# Fitting a nanobody to FlgD

The nanobody studied here covers a patch of strands and loops on FlgD, a basal-body rod modification protein from Gammaproteobacteria. This surface mixes tyrosine rings and aliphatic side chains with polar and acidic groups.

Target sequence: MINLNALTGSGVTQQSEQKSAPGEIGQEDFLRLMVAQLRNQDPFSPMDSGEFLSQIAQLTTATGIQGLQQSFEQFTANIRADQALQAASLIGRTVVVESEVGYLTSDGSLTGMLQLPVRAGDVKVAIYAMNGELVQEIALGQLEPGEIDFEWDGKNAQGKAMPPGNYYMVASAVIDGQAWSVPTYVTAEVQSVALGKGGNAPRLSLAGLGEVDLTAVSKVR

Starting nanobody: QVQLQESGGGLVQPGGSLRLSCAASGSNPNMLFAGWYRQVPGKERELVATIIIGGFTMFADSARGRFTISRGNAKNTVYLQMNNLKPEDTAVYYCWSINSFTDPDATWGQGTQVTVSS

Predicted complex (target, then binder):
Amino acid sequence: MINLNALTGSGVTQQSEQKSAPGEIGQEDFLRLMVAQLRNQDPFSPMDSGEFLSQIAQLTTATGIQGLQQSFEQFTANIRADQALQAASLIGRTVVVESEVGYLTSDGSLTGMLQLPVRAGDVKVAIYAMNGELVQEIALGQLEPGEIDFEWDGKNAQGKAMPPGNYYMVASAVIDGQAWSVPTYVTAEVQSVALGKGGNAPRLSLAGLGEVDLTAVSKVR
Amino acid sequence: QVQLQESGGGLVQPGGSLRLSCAASGSNPNMLFAGWYRQVPGKERELVATIIIGGFTMFADSARGRFTISRGNAKNTVYLQMNNLKPEDTAVYYCWSINSFTDPDATWGQGTQVTVSS
């Protein structure tokens, strides 16, 4: 039942509608209170119609925002649960991840991949030590689009073997006369998964590479 | 020309934490490689951690597991979060960066003192 809203200049004080339990109960209680206020208006503190409408709008807006927040929190929690299950299924699997870091094995080999969206010239991979020193540049020349494997034999420009461990990789290519950076990828086995807290995505612990976000995985082998 | 300014050093008790900041300024201050060295008086500077422009990181053995390095949103600021600090971490910490792949010369900050003592 909807009675007259006491939005006159003598004013009726009223609480806003709230939708936190079954909405019909909250709405119906609010309407009852509004009717009661219309019938029992305090003559010593009349409220004008504009102030009353503003208070109703504020309460209605606040209630709707709270409901949206709760729905968003539930949706986010469901996504996190699904991401955790997906990440856990990767343990023991080999994944391909985008990485600026490659691992030089004790055998003297660092391997990786790059993807070219179009034909490109002067494709190369620069290898840097931890301190930013250029160690070697792998020239791959002109290549067709696609996934391109590359390998570094672990030797610097003077032919000396470098220590096993992690090295930075920067790939570049020339397209239409301009140099572009090209993403690099490595393969690694997933050793474990760390579940995120506070909205953070799960992180994968990769052999030789440490932790990466689940979103860094481009495919599973 | 790029200039580096460190901040966040100070006195901390063993087991405590500090966060060092390094801000690059000047014309087009891109920190392609950045990181931290530290120096104990009478010893050579020691590399602690580095970060490449895409956000990947490497650590010296003495820092691995206790320190983290990250970039600010604008990519012209680098942070070193130092946890579980020990007296042997006492040193002057220098920010360092390489701002061009064609010019490998590093730019250095003036240093910030970190002291770990009870």
């Amino acid at each position: 039942m909807i009675n007259l809203n006491a939005l006159t200049g003598s004013g009726v004080t009223q609480q806003s509608e709230q939708k936190s339990a079954p909405g019909e109960i909250g709405q119906e209680d609010f309407l009852r209170l509004m009717v009661a206020q219309l019938r029992n208006q305090d003559p010593f503190s009349p409220m004008d119609s504009g102030e009353f409408l503003s208070q109703i709008a504020q309460l209605t807006t606040a209630t709707g925002i709270q409901g949206l927040q709760q729905s968003f929190e539930q949706f986010t929690a469901n996504i996190r649960a699904d991401q955790a299950l997906q990440a856990a299924s990767l343990i023991g699997r080999t994944v391909v991840v985008e990485s600026e870091v490659g691992y030089l094995t004790s055998d003297g080999s660092l391997t990786g991949m790059l993807q070219l969206p179009v034909r490109a010239g002067d494709v190369k991979v620069a290898i840097y030590a931890m301190n930013g020193e250029l160690v070697q540049e792998i020239a791959l020349g002109q290549l067709e689009p696609g996934e391109i494997d590359f390998e570094w034999d672990g030797k610097n420009a003077q032919g000396k073997a470098m220590p096993p461990g992690n090295y930075y990789m920067v790939a570049s290519a020339v397209i239409d006369g301009q140099a572009w950076s090209v993403p690099t990828y490595v393969t690694a086995e997933v050793q474990s998964v760390a579940l995120g807290k506070g909205g953070n995505a799960p992180r994968l612990s990769l052999a030789g590479l440490g932790e990466v976000d689940l979103t860094a995985v481009s495919k599973v082998r | 020309q790029v200039q580096l300014q460190e901040s966040g050093g100070g006195l901390v008790q063993p087991g405590g934490s500090l966060r060092l900041s390094c801000a690059a300024s000047g014309s087009n201050p891109n920190m392609l490689f950045a990181g931290w060295y530290r120096q104990v008086p009478g010893k050579e500077r020691e590399l602690v951690a580095t970060i490449i422009i895409g956000g990947f990181t490497m650590f010296a053995d003495s820092a691995r597991g206790r320190f983290t390095i990250s970039r600010g949103n604008a990519k012209n600021t680098v942070y070193l979060q130092m946890n579980n600090l020990k007296p042997e971490d006492t040193a002057v910490y220098y920010c360092w960066s390489i701002n061009s792949f064609t010019d490998p010369d590093a730019t250095w900050g003036q240093g910030t003192q970190v002291t770990v003592s009870s």

All structures and binding effects are computed rather than measured, and may be mistaken. Each trial mutates the working design, the best variant so far. Numbering runs sequentially along each chain, and residues belong to the nanobody unless assigned to the target.

## Trial 1: isoleucine 52 to valine, alanine 106 to methionine

Q: Ile52 in CDR2 rests against target Glu100 and Tyr168, while Ala106 in CDR3 has no lasting contact. What follows from shortening one and lengthening the other?

A: Predicted binding is far weaker, with no reliable placement on the target. The contacts do not explain why.

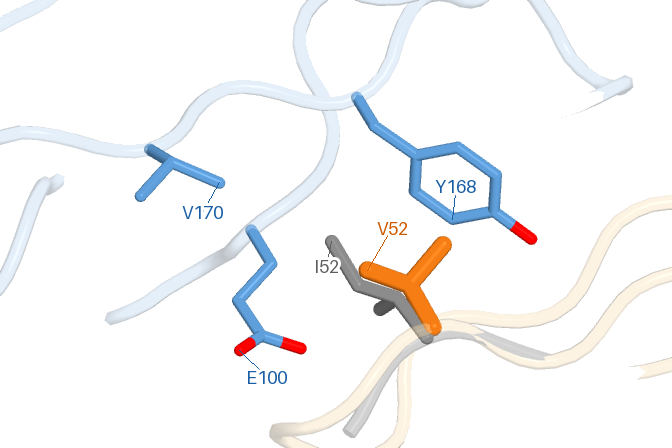
Isoleucine 52 to valine, overlaid on the earlier pose, with the old side chain gray, the new one orange, and target Glu100, Tyr168 and Val170 blue. Only one of the repeated predictions is pictured each time, with dashes for its possible hydrogen bonds; the discussion ignores those that don't recur across predictions.

## Trial 2: isoleucine 53 to arginine

Q: Ile53 in CDR2 only grazes target Glu100. How does a positive charge fare here?

A: It ranks far lower. No dependable complex emerges, so a nearby acid is apparently not enough to accommodate arginine.

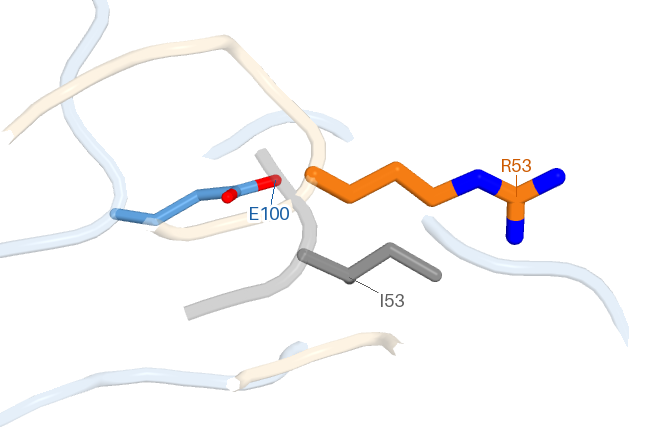
Isoleucine 53 to arginine, beside target Glu100.

## Trial 3: isoleucine 52 to leucine, isoleucine 98 to phenylalanine

Q: Ile52 touches target Glu100 and Tyr168, and Ile98 in CDR3 meets target Gly132. What do different hydrophobic shapes do?

A: The variant is predicted to bind much worse, and its position is uncertain. Altered branching or added bulk may spoil the fit.

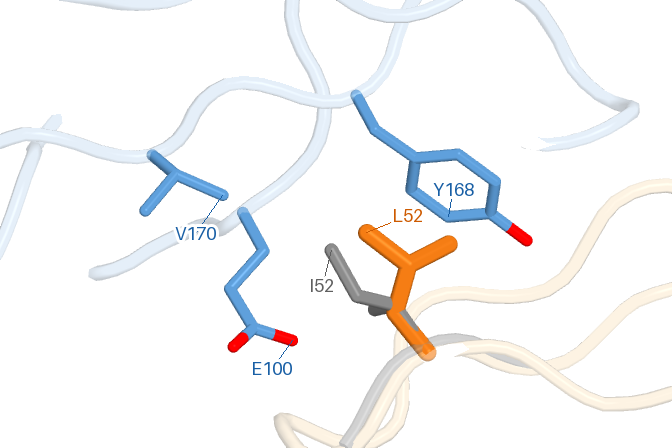
Isoleucine 52 to leucine, overlaid near target Glu100, Tyr168 and Val170.

## Trial 4: methionine 31 to phenylalanine, glycine 54 to serine

Q: Met31 in CDR1 has no steady partner, while the Gly54 backbone in CDR2 hydrogen-bonds to target Glu100. What if both grow?

A: The pair is computed to be strongly unfavorable, leaving the complex unresolved. Glycine's flexibility may be needed for that bond.

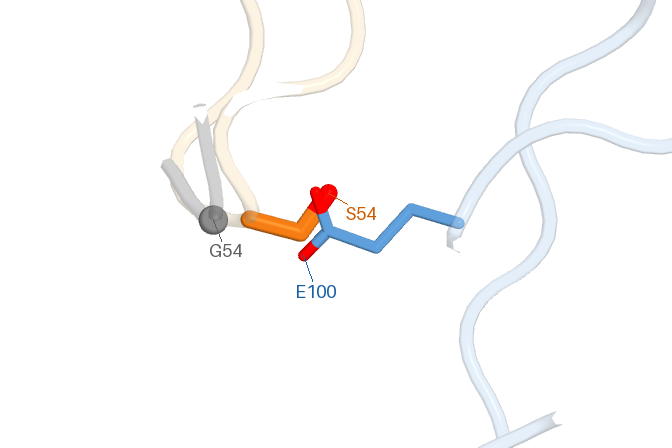
Glycine 54 to serine, overlaid near target Glu100.

## Trial 5: threonine 57 to glutamate, isoleucine 98 to proline, phenylalanine 101 to leucine

Q: Thr57 in CDR2 brushes target Tyr168. In CDR3, Ile98 meets target Gly132, and Phe101 meets target Tyr128 and Val170. How does this trio rank?

A: Far lower, without a convincing placement. Proline could distort CDR3, though any of the three might be responsible.

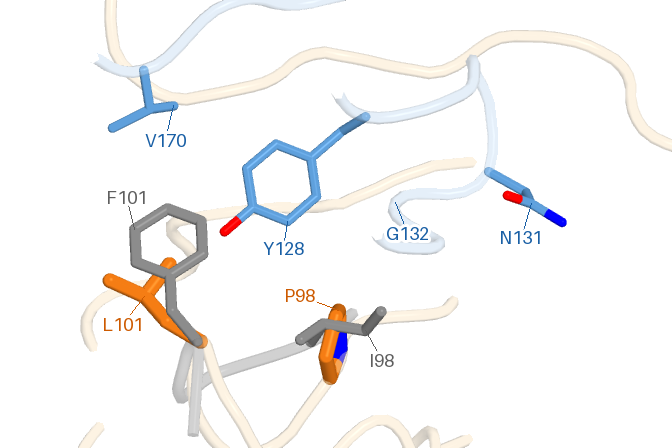
Isoleucine 98 to proline and phenylalanine 101 to leucine, overlaid near target Tyr128, Gly132 and Val170.

## Trial 6: phenylalanine 33 to tyrosine, glycine 54 to alanine

Q: Phe33 in CDR1 lies against target Tyr128, Gly132 and Tyr168, and Gly54 bonds to target Glu100. What do an added hydroxyl and methyl bring?

A: Much weaker predicted binding and no settled arrangement. Glycine's loss is again a suspect, as is crowding at 33.

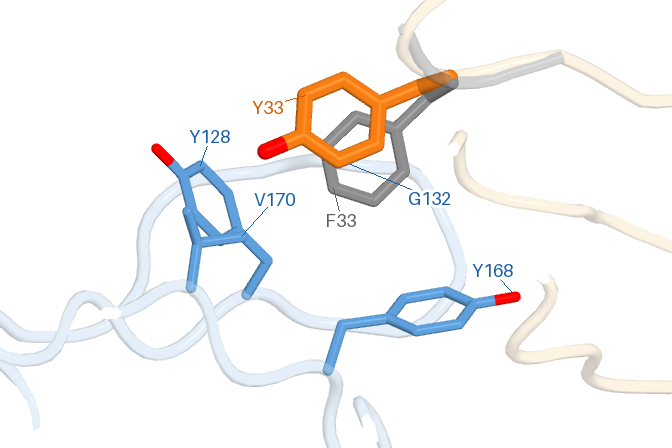
Phenylalanine 33 to tyrosine, overlaid near target Tyr128, Gly132 and Tyr168.

## Trial 7: phenylalanine 33 to threonine, phenylalanine 56 to histidine

Q: Phe33 contacts those same target tyrosines, and Phe56 in CDR2 covers target Ser99, Glu100 and Val101. How do polar replacements compare?

A: They rank far lower, with no trustworthy complex, plausibly through lost hydrophobic contact. The start remains the working design.

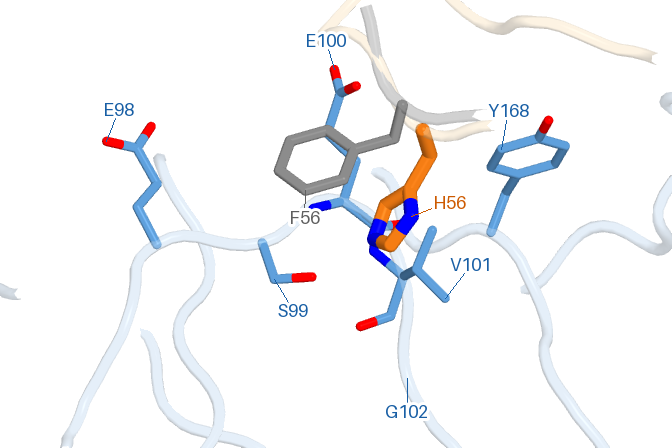
Phenylalanine 56 to histidine, overlaid near target Ser99, Glu100 and Val101.

## Trial 8: phenylalanine 33 to methionine, methionine 58 to aspartate, alanine 106 to methionine

Q: Met58 in CDR2 touches target Val101, Met130 and Asn166 through Tyr168, its backbone bonding to the last. Phe33 meets target Tyr128, Gly132 and Tyr168, and Ala106 is unengaged. What if all three change?

A: This variant is predicted to bind better and becomes the working design. The nanobody shifts: Met33 keeps the old partners and adds target Met130, Met106 reaches target Gly132, and Asp58 retains only target Met130.

Ile52 and Phe56 also gain target Met130, while Leu47 leaves it and Thr50 loses its hydrogen bonds to target Tyr168. Repacking may outweigh the losses, but no single mutation can be credited.

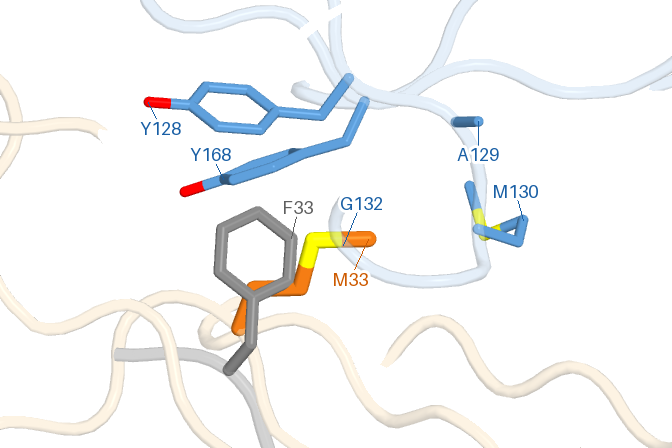
Phenylalanine 33 to methionine, with target Tyr128, Met130, Gly132 and Tyr168.

## Trial 9: phenylalanine 101 to proline, proline 104 to glycine

Q: In CDR3, Phe101 now lies on target Ser172, Ala179, Trp180 and Ser181, and Pro104 on target Tyr128 and Leu134. What does relocating the proline do?

A: Predicted binding is far weaker, with no clear docking. Both loop shape and packing probably suffer.

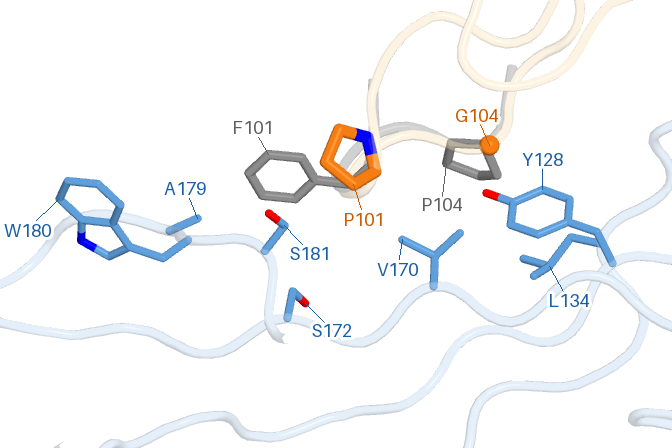
Phenylalanine 101 to proline and proline 104 to glycine, overlaid near target Tyr128, Leu134 and Trp180.

## Trial 10: phenylalanine 56 to serine, tryptophan 96 to asparagine

Q: Phe56 covers target Val101, Met130 and Asn166, and Trp96 in CDR3 covers target Asn131 and Gly132. How do small polar groups fare?

A: They are computed to be very unfavorable, and placement becomes unreliable. They likely cannot replace the broad aromatic surfaces.

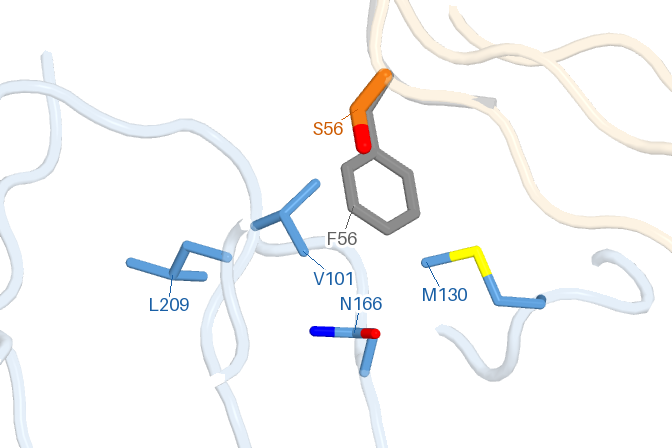
Phenylalanine 56 to serine, overlaid near target Val101, Met130 and Asn166.

## Trial 11: isoleucine 98 to tyrosine, proline 104 to methionine

Q: Both residues touch target Tyr128, and Pro104 also meets target Leu134. What comes of longer side chains?

A: The variant ranks far lower and lacks a credible bound position. Crowding or lost loop rigidity could explain it.

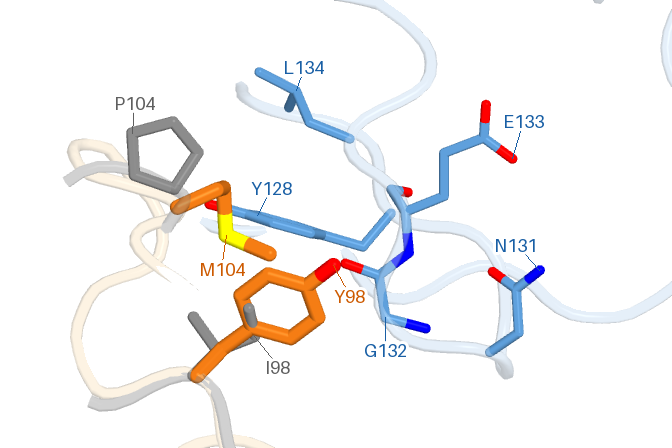
Isoleucine 98 to tyrosine and proline 104 to methionine, overlaid near target Tyr128 and Leu134.

## Trial 12: aspartate 58 to glutamate

Q: Asp58 leans on target Met130. Does an extra methylene matter?

A: Predicted binding is about the same, so aspartate stays. Glu58 keeps the charge and the contact, which may explain the tie, although framework Tyr37 now touches target Asn131.

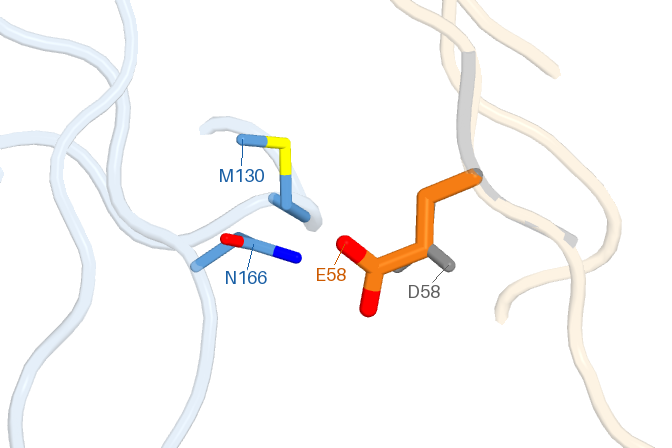
Aspartate 58 to glutamate, with target Met130 and Asn166.

## Trial 13: isoleucine 52 to valine, isoleucine 53 to tryptophan

Q: Ile52 contacts target Glu100, Met130 and Tyr168, while Ile53 skims target Glu100 and Tyr168. What if one shrinks and its neighbor grows?

A: The variant is predicted to bind more tightly, and both mutations are kept. Val52 releases target Met130, Trp53 still makes only glancing contact, and Tyr37 hydrogen-bonds to the backbone of target Asn131, suggesting a subtle resettling. Val52 and Met106, rejected together in trial 1, now coexist, so context seems to matter.

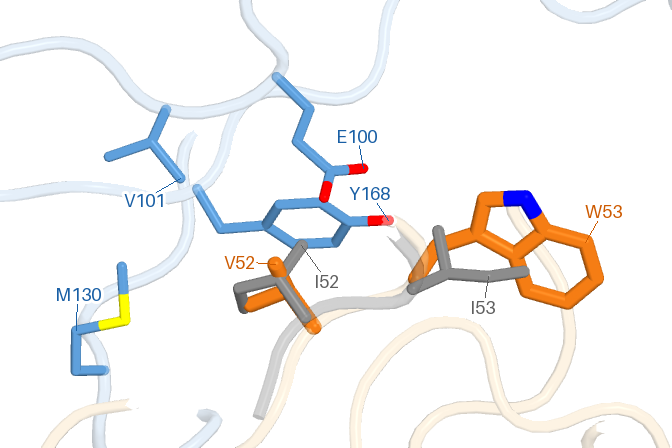
Isoleucine 52 to valine and isoleucine 53 to tryptophan, with target Glu100, Met130 and Tyr168.

## Trial 14: phenylalanine 56 to tyrosine

Q: Phe56 sits against target Val101, Met130 and Asn166. What does a hydroxyl change?

A: The rank is essentially unchanged, and phenylalanine stays. Tyr56 keeps those contacts and hydrogen-bonds to target Asn166, perhaps only repaying the cost of displacing water.

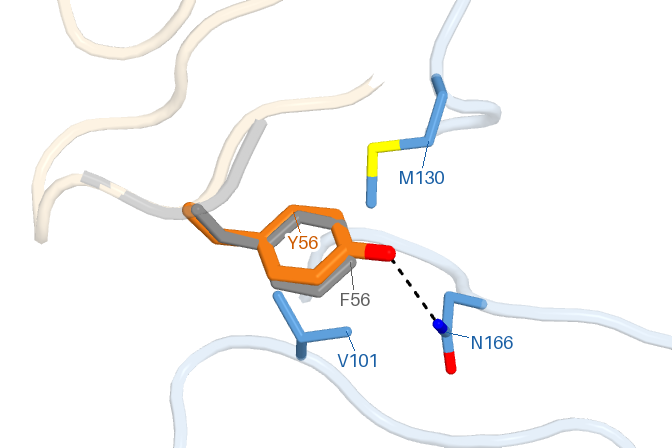
Phenylalanine 56 to tyrosine, with target Val101, Met130 and Asn166.

## Trial 15: valine 52 to arginine

Q: Val52 abuts target Glu100 and Tyr168. How does a cation fare beside an acid and a ring?

A: It is predicted to bind far more weakly, with no reliable complex. The space probably cannot hold a long, charged side chain.

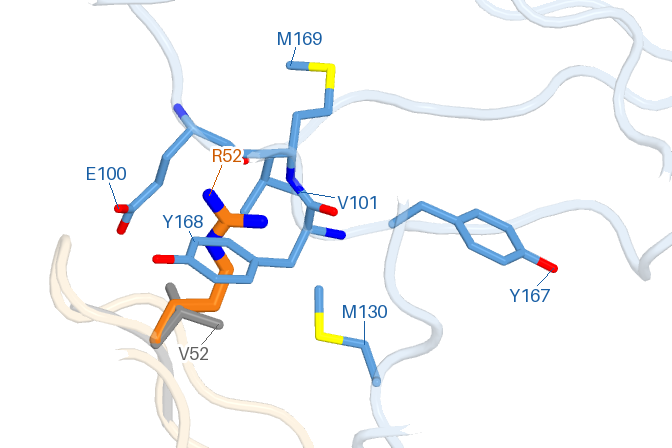
Valine 52 to arginine, overlaid near target Glu100, Met130 and Tyr168.

## Trial 16: tryptophan 53 to serine

Q: Trp53 lightly brushes target Glu100 and Tyr168. What happens with a small polar residue?

A: The mutation is computed to be favorable and is kept. Ser53 hydrogen-bonds to both residues, and Leu32 gains contact with target Tyr168. A short hydroxyl group seems to reach partners that the bulky ring could not engage.

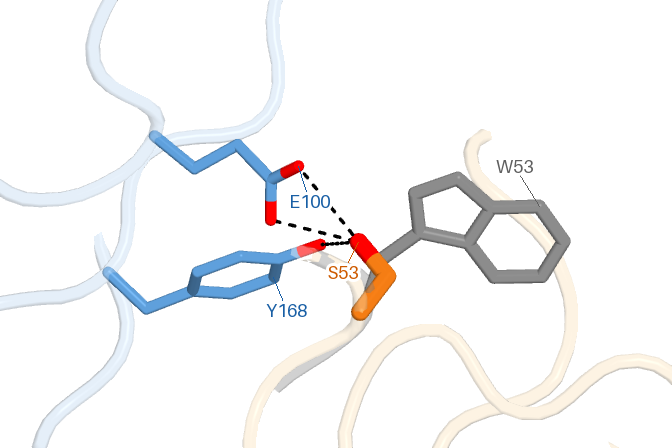
Tryptophan 53 to serine, with target Glu100 and Tyr168.

## The final design and what FlgD wants

The trial 16 variant is the best overall. It carries Met33, Val52, Ser53, Asp58 and Met106, ranks far higher than the start, and has a confidently modelled interface.

Final sequence: QVQLQESGGGLVQPGGSLRLSCAASGSNPNMLMAGWYRQVPGKERELVATIVSGGFTDFADSARGRFTISRGNAKNTVYLQMNNLKPEDTAVYYCWSINSFTDPDMTWGQGTQVTVSS

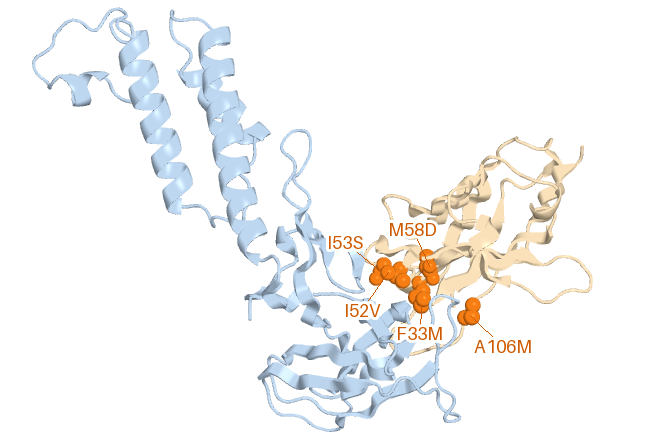
The final complex, with the target pale blue, the nanobody pale orange, and side chains that differ from the start as orange spheres.

The predictions favor hydrophobic cover around target Tyr128, Met130 and Tyr168: flexible methionine at nanobody position 33, a compact branched residue at 52, and phenylalanine or tyrosine at 56. Beside target Glu100, they favor a small hydrogen-bonding side chain at 53 and probably glycine at 54. Tyr37 and Thr50 bond to the backbone of a target loop, and either acidic residue serves at 58.

In CDR3, Trp96, Ile98, Phe101, Pro104 and Met106 extend the packing, though none was tested alone. The predictions disfavor arginine at 52 or 53, along with combinations that swap interface aromatics for smaller polar residues or add or remove CDR3 prolines.